# Substitutions in a minibinder against an Anaerococcus GrdX family protein

The starting design was a 90-residue minibinder that met its target, a GrdX family protein from Anaerococcus, with a long N-terminal loop and two helices. Nothing was assayed, and all structures and effects on binding were computed predictions.

Target sequence: MDEILKMATGNLTNFYVVFLFGGNVIITNNPMFIDYKNKNFDSLEIAYKDVEALEVLKIGRDYIHQNYKLLTHPLYGNFRPNELFYRTIIIEESDQLDFESLELIENSIFKIENILKNTKKKNATDSILKDYAYIDFQIMKENMEGGLRNV

Starting binder sequence: RLIFLGAFLFGFDDDDDFFTKEEKLAQLEKLFSILVKRIKNRKNAGDDDDENRNSIKRDKELLEDVVAAYKSLGGDDDDIEEFEKIIESV

Folding the sequences together gives this model.
Amino acid sequence: MDEILKMATGNLTNFYVVFLFGGNVIITNNPMFIDYKNKNFDSLEIAYKDVEALEVLKIGRDYIHQNYKLLTHPLYGNFRPNELFYRTIIIEESDQLDFESLELIENSIFKIENILKNTKKKNATDSILKDYAYIDFQIMKENMEGGLRNV
Amino acid sequence: RLIFLGAFLFGFDDDDDFFTKEEKLAQLEKLFSILVKRIKNRKNAGDDDDENRNSIKRDKELLEDVVAAYKSLGGDDDDIEEFEKIIESV
């Protein structure tokens, strides 16, 4: 019996299941996440999309409008904007529109769009792409497994 | 409680409420460790072709960027000195 259910009426059923066990989604264009699993999350979905990094952010924005909130900074883990090949964001179900997440994702999209106006994206070999995919994956994996918040 | 992952070179925003200074510094330390490990693994594998050398060069440049960000956020001078020694050694 959940402690929250106990607080409300003592023997209340799992009325708050949607509230307490909200799902987590990883939105990414990084193929290294396709088979990723993490025991620290009760429900974790991988939304892999073969799209450019900017489009990952825009997909994340659509989720936020459908009542998800950001757990990660959308611009996490990339050092040079013209080398933004991979982008991974983690979101969580929310019971309402999260304005802080919306502001953060919109500002992130704006920053990337401005950079792309003024900077030609570098061409990348398969080796370069693998190097950046690895960095993106390892940073996210170690943060999720190394003591980040459990939900 | 949110999972906060550091915004690095262009994502560092002094007005960004998602990360404390300590969280940003900790994430930079983690990235530093990941890059050092990859450089060492590639050197130990013994491949000495252009692709491997270029990958190591890119990782060293990223390490320098990580240290610069660490300095900018007011990271401990002793830690910075240690990081710089490690970069020179790999």

The binder's loop lay along the target loop spanning L71 to P81. Helix 1 set L31, I34 and L35 against the target helix bearing I135, I139 and E142, while binder R38, R42, S55 and R58 gathered around target D131. Each mutant was made from, and compared with, the best design so far, called the reference.

## 1. A7Y

Binder A7, a loop residue resting against target H73, became tyrosine. A7Y was expected to leave binding as it was. The ring reached target L75, Y76 and G77, but binder F8 left target Y76 and binder V66 left target F79, so gains and losses may have cancelled.

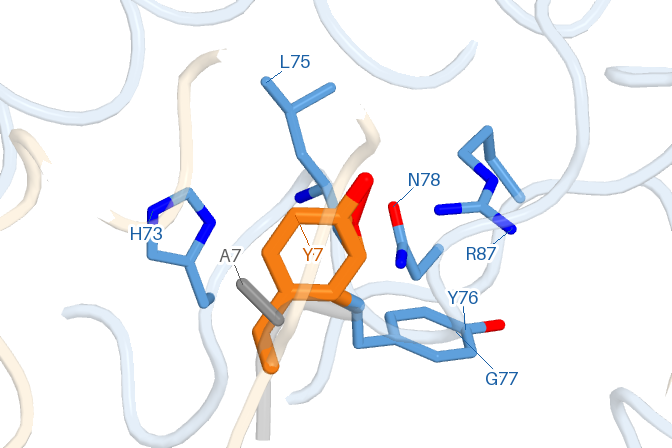
A7Y near target H73, L75, Y76 and G77, with the old side chain gray, the new one orange and target residues blue. Only one of the repeated predictions is pictured each time, with dashes for its possible hydrogen bonds; the text follows the consensus of the predictions, so the two can differ.

## 2. D65E

D65 in binder helix 2, which touched target F79 and formed a salt bridge with target R80, was lengthened to glutamate. The predicted outcome was essentially no change in affinity. The binder shifted and the F79 contact lapsed, but the salt bridge survived, perhaps because either acid could reach the arginine.

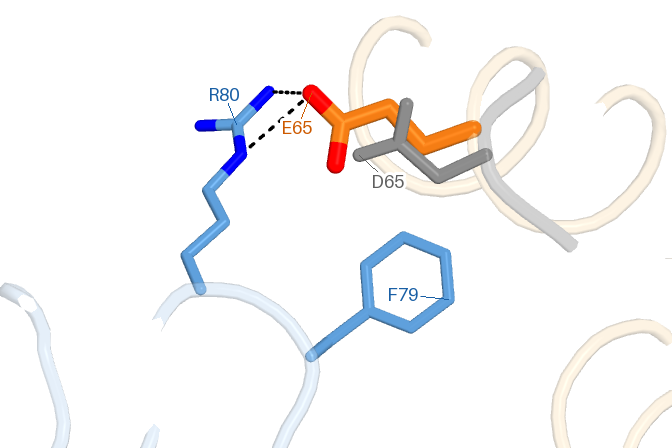
D65E beside target F79 and R80.

## 3. L5W

Tryptophan replaced loop residue L5, which nestled among target T72, Y76, N143 and L148. With L5W, the modelled complex seemed about as tightly bound. The binder shifted, and the indole only grazed target Y76 and N143, suggesting that the extra bulk found little use.

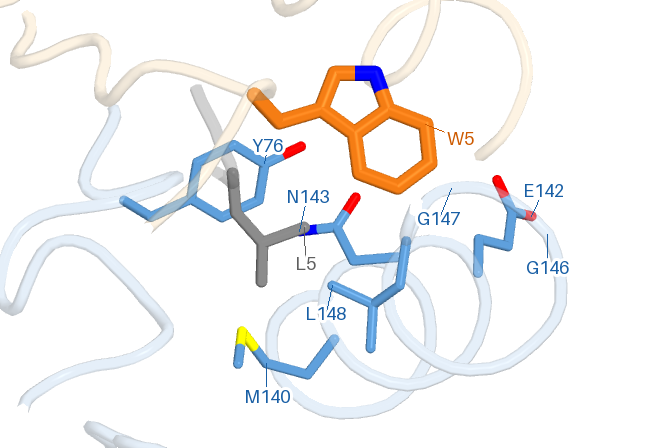
L5W with target Y76, N143 and L148.

## 4. F10L

Loop residue F10, which lay against target L75 and N78 through P81, became leucine. By the model's reckoning, the F10L mutant was about as good a binder as the reference. In a shifted pose, the leucine made no lasting contact, so the ring apparently mattered less than its contacts implied.

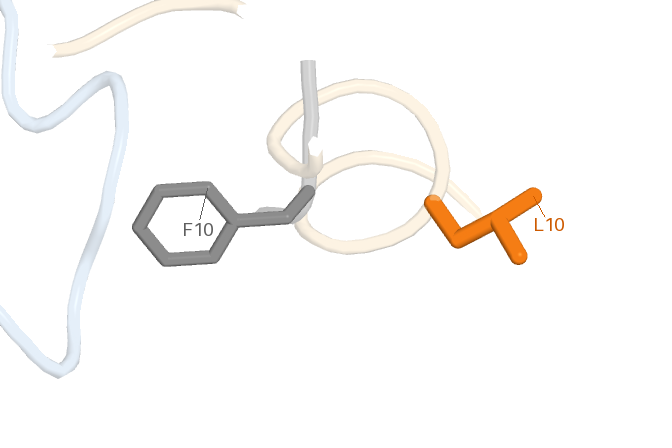
F10L, with the old binder laid onto the new pose and no target residue near enough to draw.

## 5. S55H

S55 in binder helix 2, hydrogen-bonded to target D131, became histidine. S55H was a predicted loss for binding. The mutant could not be placed reliably on the target. An imidazole may have been too large for a site shared with several binder arginines.

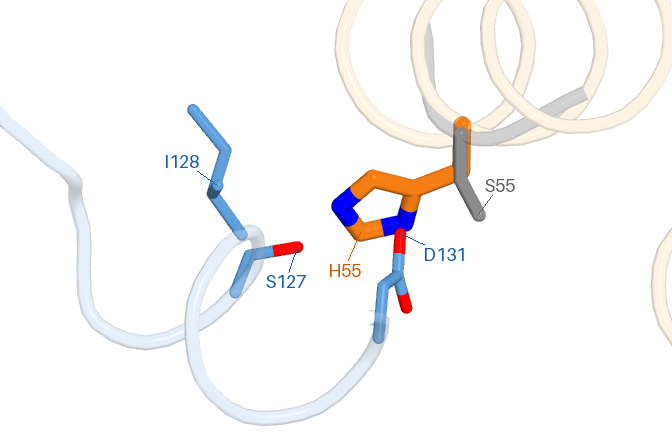
S55H laid onto the earlier design's pose, near target S127, I128 and D131.

## 6. L5Y, G11A and D17A

Of these loop positions, L5 touched target T72, Y76, N143 and L148, whereas G11 and D17 had no consistent partner. Compared with the reference, the triple mutant showed little change in computed affinity. The pose shifted, Y5 brushed target Y76, A11 brushed target P81 and I115, and A17 stayed free. Such glancing contacts probably added little.

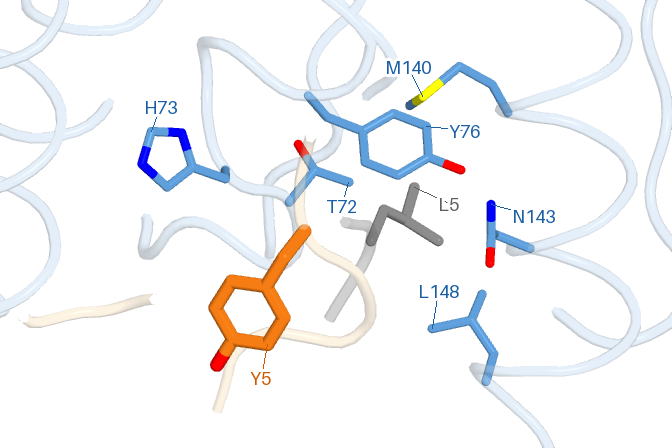
L5Y with target T72, Y76, N143 and L148.

## 7. I3Y, L31Y and R58N

Loop residue I3 had touched target L148 and R149, and L31 in helix 1 had touched target F79 and I139. R58 in helix 2 had leaned on target I128 and paired with target D131. Together, the substitutions were expected to weaken binding. No dependable pose emerged. A lost charge pair or crowding by either tyrosine could have been responsible.

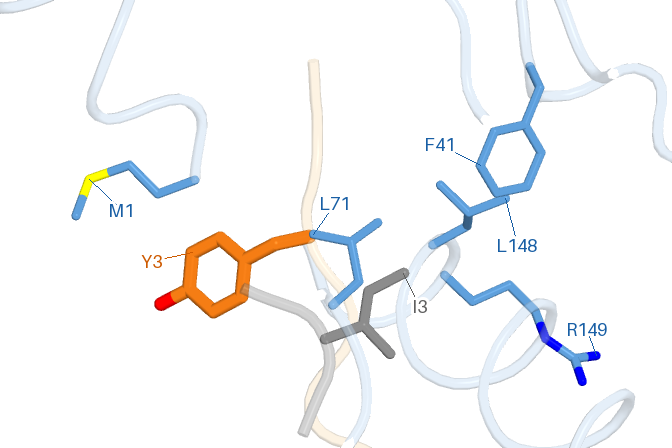
I3Y near target L71, L148 and R149.

## 8. L9Y

Tyrosine replaced loop residue L9, which sat against target F79. The predicted outcome was a gain of affinity, and L9Y was carried forward. Y9 lay against target N78, binder F18 gained target H73, and binder F8 lost target Y76. A ring bearing a hydroxyl may have suited the polar asparagine better than leucine did.

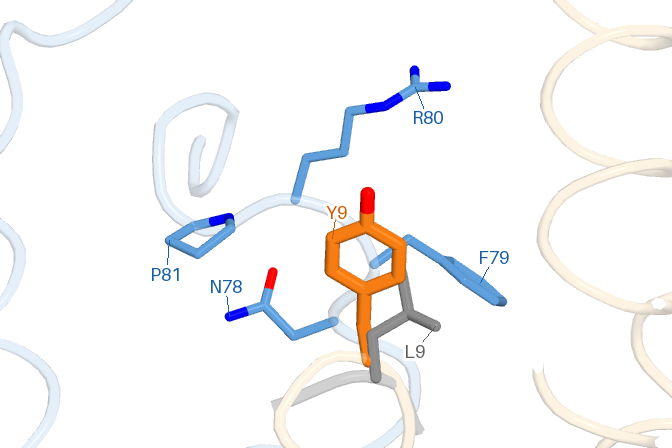
L9Y beside target N78, F79 and R80.

## 9. A7V, F18Y and K30Q

In the new reference's loop, A7 skimmed target Y76 and F18 touched target H73 and L104. K30 in helix 1 hydrogen-bonded to target N143. With all three substitutions, the modelled complex seemed more tightly bound, and this mutant became the reference.

V7 formed a main-chain hydrogen bond with target G77, and Y18 kept the old ring's partners. Q30 bonded to target E142, while binder Q27 lost its bond to target N143. Backbone pairing may have steadied the loop, although no substitution could be credited alone.

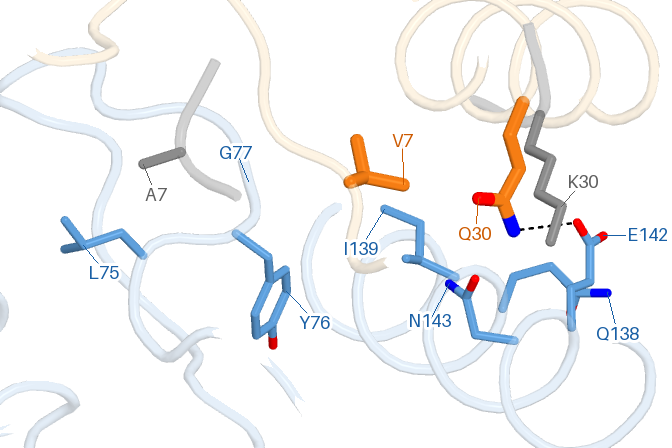
K30Q and A7V with target Y76, G77, E142 and N143.

## 10. Y9L, Q30E and L35S

Binder Y9 and Q30 had hydrogen-bonded to target N78 and E142, respectively, and L35 in helix 1 had covered target I135. The combination was a large predicted loss for binding, with no trustworthy placement. It undid a favorable substitution, and plausibly also set two acids together and removed hydrophobic cover.

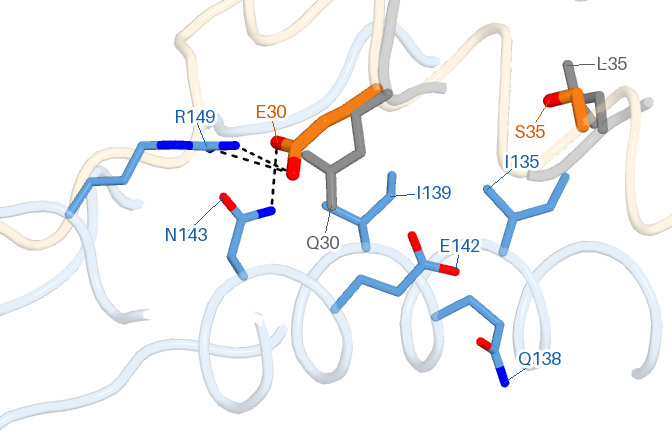
Q30E and L35S with target I135 and E142.

## 11. R1Q, I34K and E51I

Binder R1 had formed a salt bridge with target E100. I34 in helix 1 had rested on target Q138, I139 and E142, and E51 in helix 2 had hydrogen-bonded to target S127. Relative to the reference, this mutant showed a large loss of computed affinity. Its position was uncertain, and the loss of any of these interactions could have contributed.

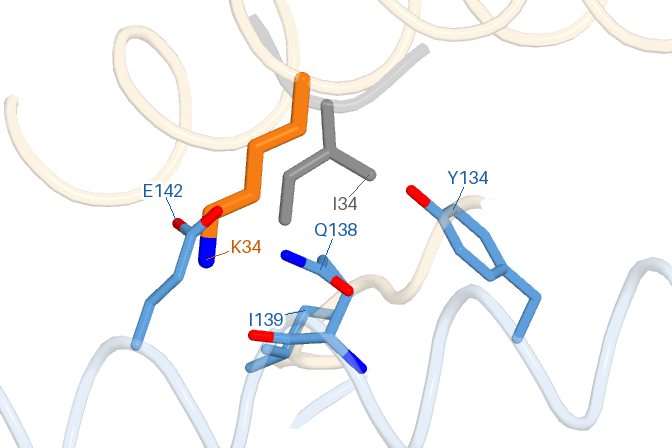
I34K in the triple mutant, laid onto the earlier design's pose near target Q138, I139 and E142.

## 12. L31Y

Binder L31, now in light contact with target I135 and I139, alone became tyrosine. L31Y was expected to weaken binding greatly. The ring touched target G77, F79, I135 and I139 and hydrogen-bonded to the G77 backbone, contacts that did not explain the loss. Its bulk may have unseated helix 1, since the pose shifted and binder R38 left target I135.

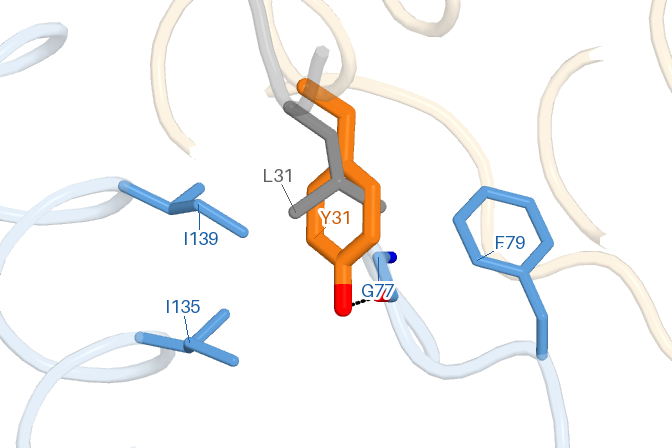
L31Y among target G77, F79, I135 and I139.

## 13. F10V

Loop residue F10, by now resting on target R80, became valine. The predicted outcome was no appreciable change in affinity. The binder adopted a different pose, with V10 just reaching target F79. As with leucine, the ring appeared dispensable for modelled affinity, though it may have influenced placement.

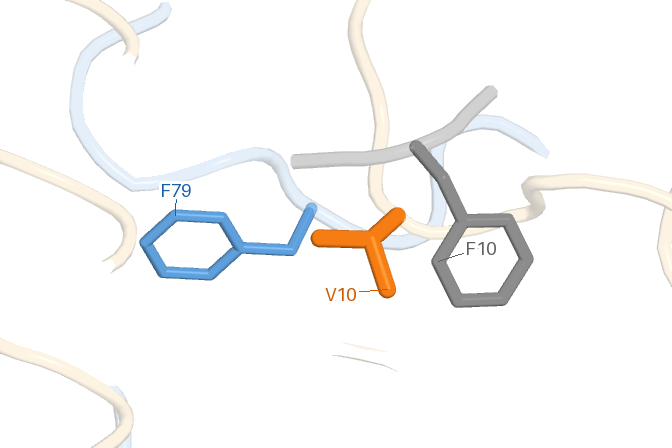
F10V near target F79, with the old binder laid onto the new pose.

## 14. Q30H

Histidine replaced Q30, the helix 1 residue hydrogen-bonded to target E142. With Q30H, the modelled complex seemed more loosely bound. H30 kept that bond and pressed against the glutamate, and the binder's loop gained contacts, while binder E51 lost its hydrogen bond to target S127. These mixed changes offered no clear explanation.

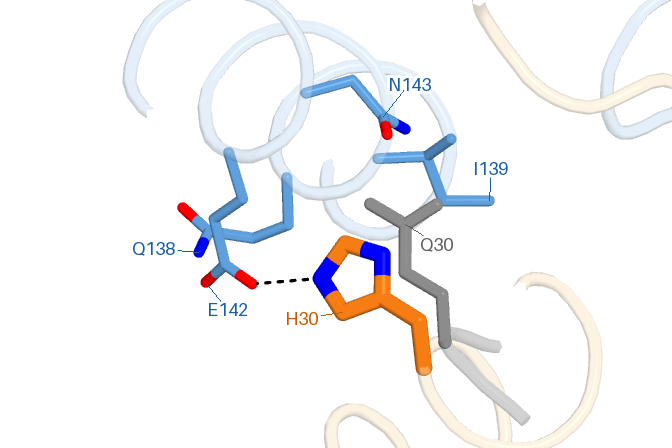
Q30H beside target E142 and N143.

## 15. F4M

Loop residue F4, which contacted target L71, T72 and N143, became methionine. By the model's reckoning, the F4M mutant bound about as well as the reference. M4 retained only target N143, suggesting that a flexible nonpolar chain sufficed here.

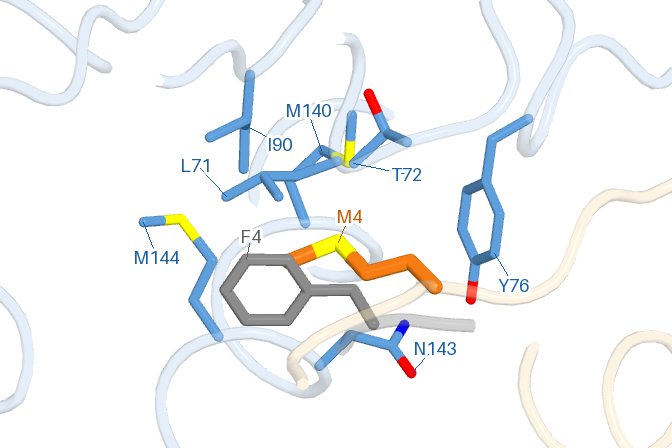
F4M with target L71, T72 and N143.

## 16. I34K

Binder I34, seated on target Q138, I139 and E142, alone became lysine. I34K was a large predicted loss for binding, and no reliable pose was found. Despite the nearby acid, the site seemed to need a branched nonpolar side chain. This substitution could by itself have accounted for the result of mutant 11.

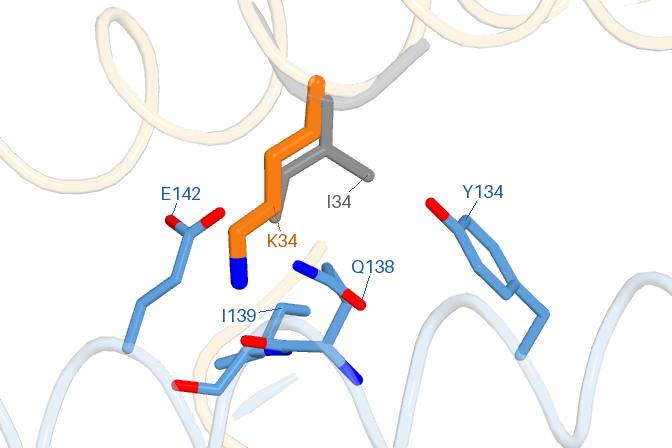
I34K laid onto the earlier design's pose, near target Y134, Q138, I139 and E142.

## 17. Q30A

Binder Q30 was shortened to alanine, removing the amide that bonded to target E142. Compared with the reference, the binder carrying Q30A showed a large loss of predicted affinity. A30 had no persistent partner. The hydrogen bond probably mattered, although the histidine result suggested that side-chain shape counted too.

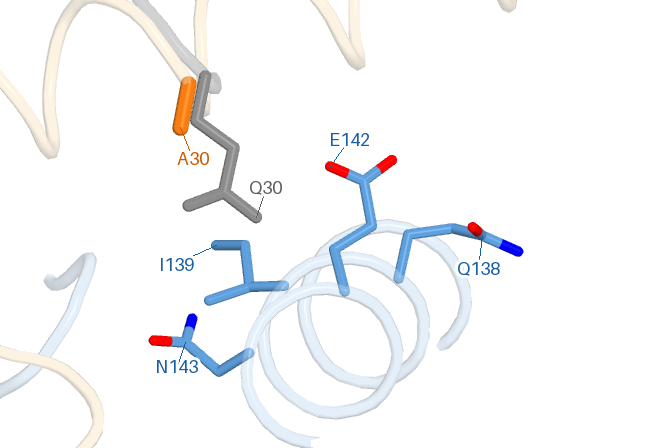
Q30A near target Q138, E142 and N143.

## 18. L62Y

Tyrosine replaced L62 in helix 2, which lightly touched target R80, Y132 and I135. L62Y was expected to improve binding and was retained. Y62 lay against target D131 and hydrogen-bonded to it. As the pose shifted, binder Y18 reached target K111 and binder L31 settled on target I135, while binder R38 gave up some contact with target D131 and I135. The hydroxyl probably suited the aspartate, to which a leucine side chain could offer no hydrogen bond.

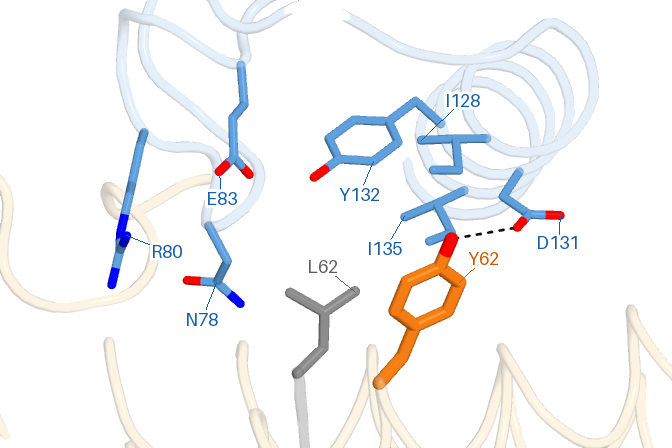
L62Y among target R80, D131, Y132 and I135.

## The final design and what the target favored

The best design carried A7V, L9Y, F18Y, K30Q and L62Y. It was predicted to bind far better than the starting design, with a confidently modelled interface.

Final binder sequence: RLIFLGVFYFGFDDDDDYFTKEEKLAQLEQLFSILVKRIKNRKNAGDDDDENRNSIKRDKEYLEDVVAAYKSLGGDDDDIEEFEKIIESV

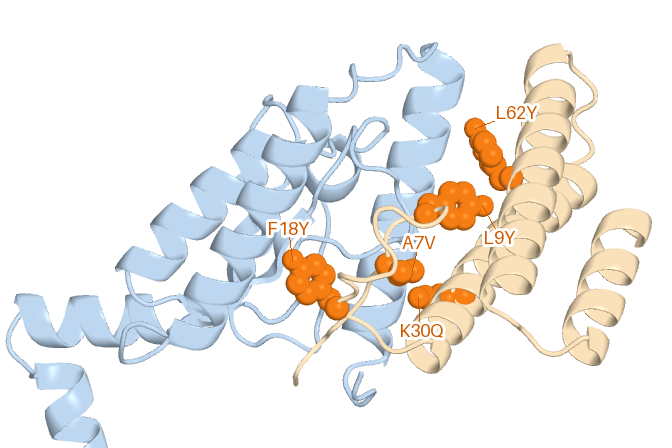
The final complex, with the target pale blue, the binder pale orange and side chains that differ from the start as orange spheres.

Against the target helix bearing I135 and I139, the predictions favored aliphatic side chains at binder positions 31 and 34, and possibly 35, which was never changed alone. At binder position 30, glutamine was the preferred partner for target E142. Target D131 was best met by hydrogen-bond donors and positive charge, supplied by binder Y62, R38 and R58.

In the binder's loop, the predictions favored tyrosine at position 9, and V7 and Y18 as a group with Q30. Positions 4, 5 and 10 tolerated the other nonpolar or aromatic residues tried, without benefit. The changes to avoid, by these predictions, were lysine at binder position 34, tyrosine at 31, alanine or histidine at 30, and histidine at 55.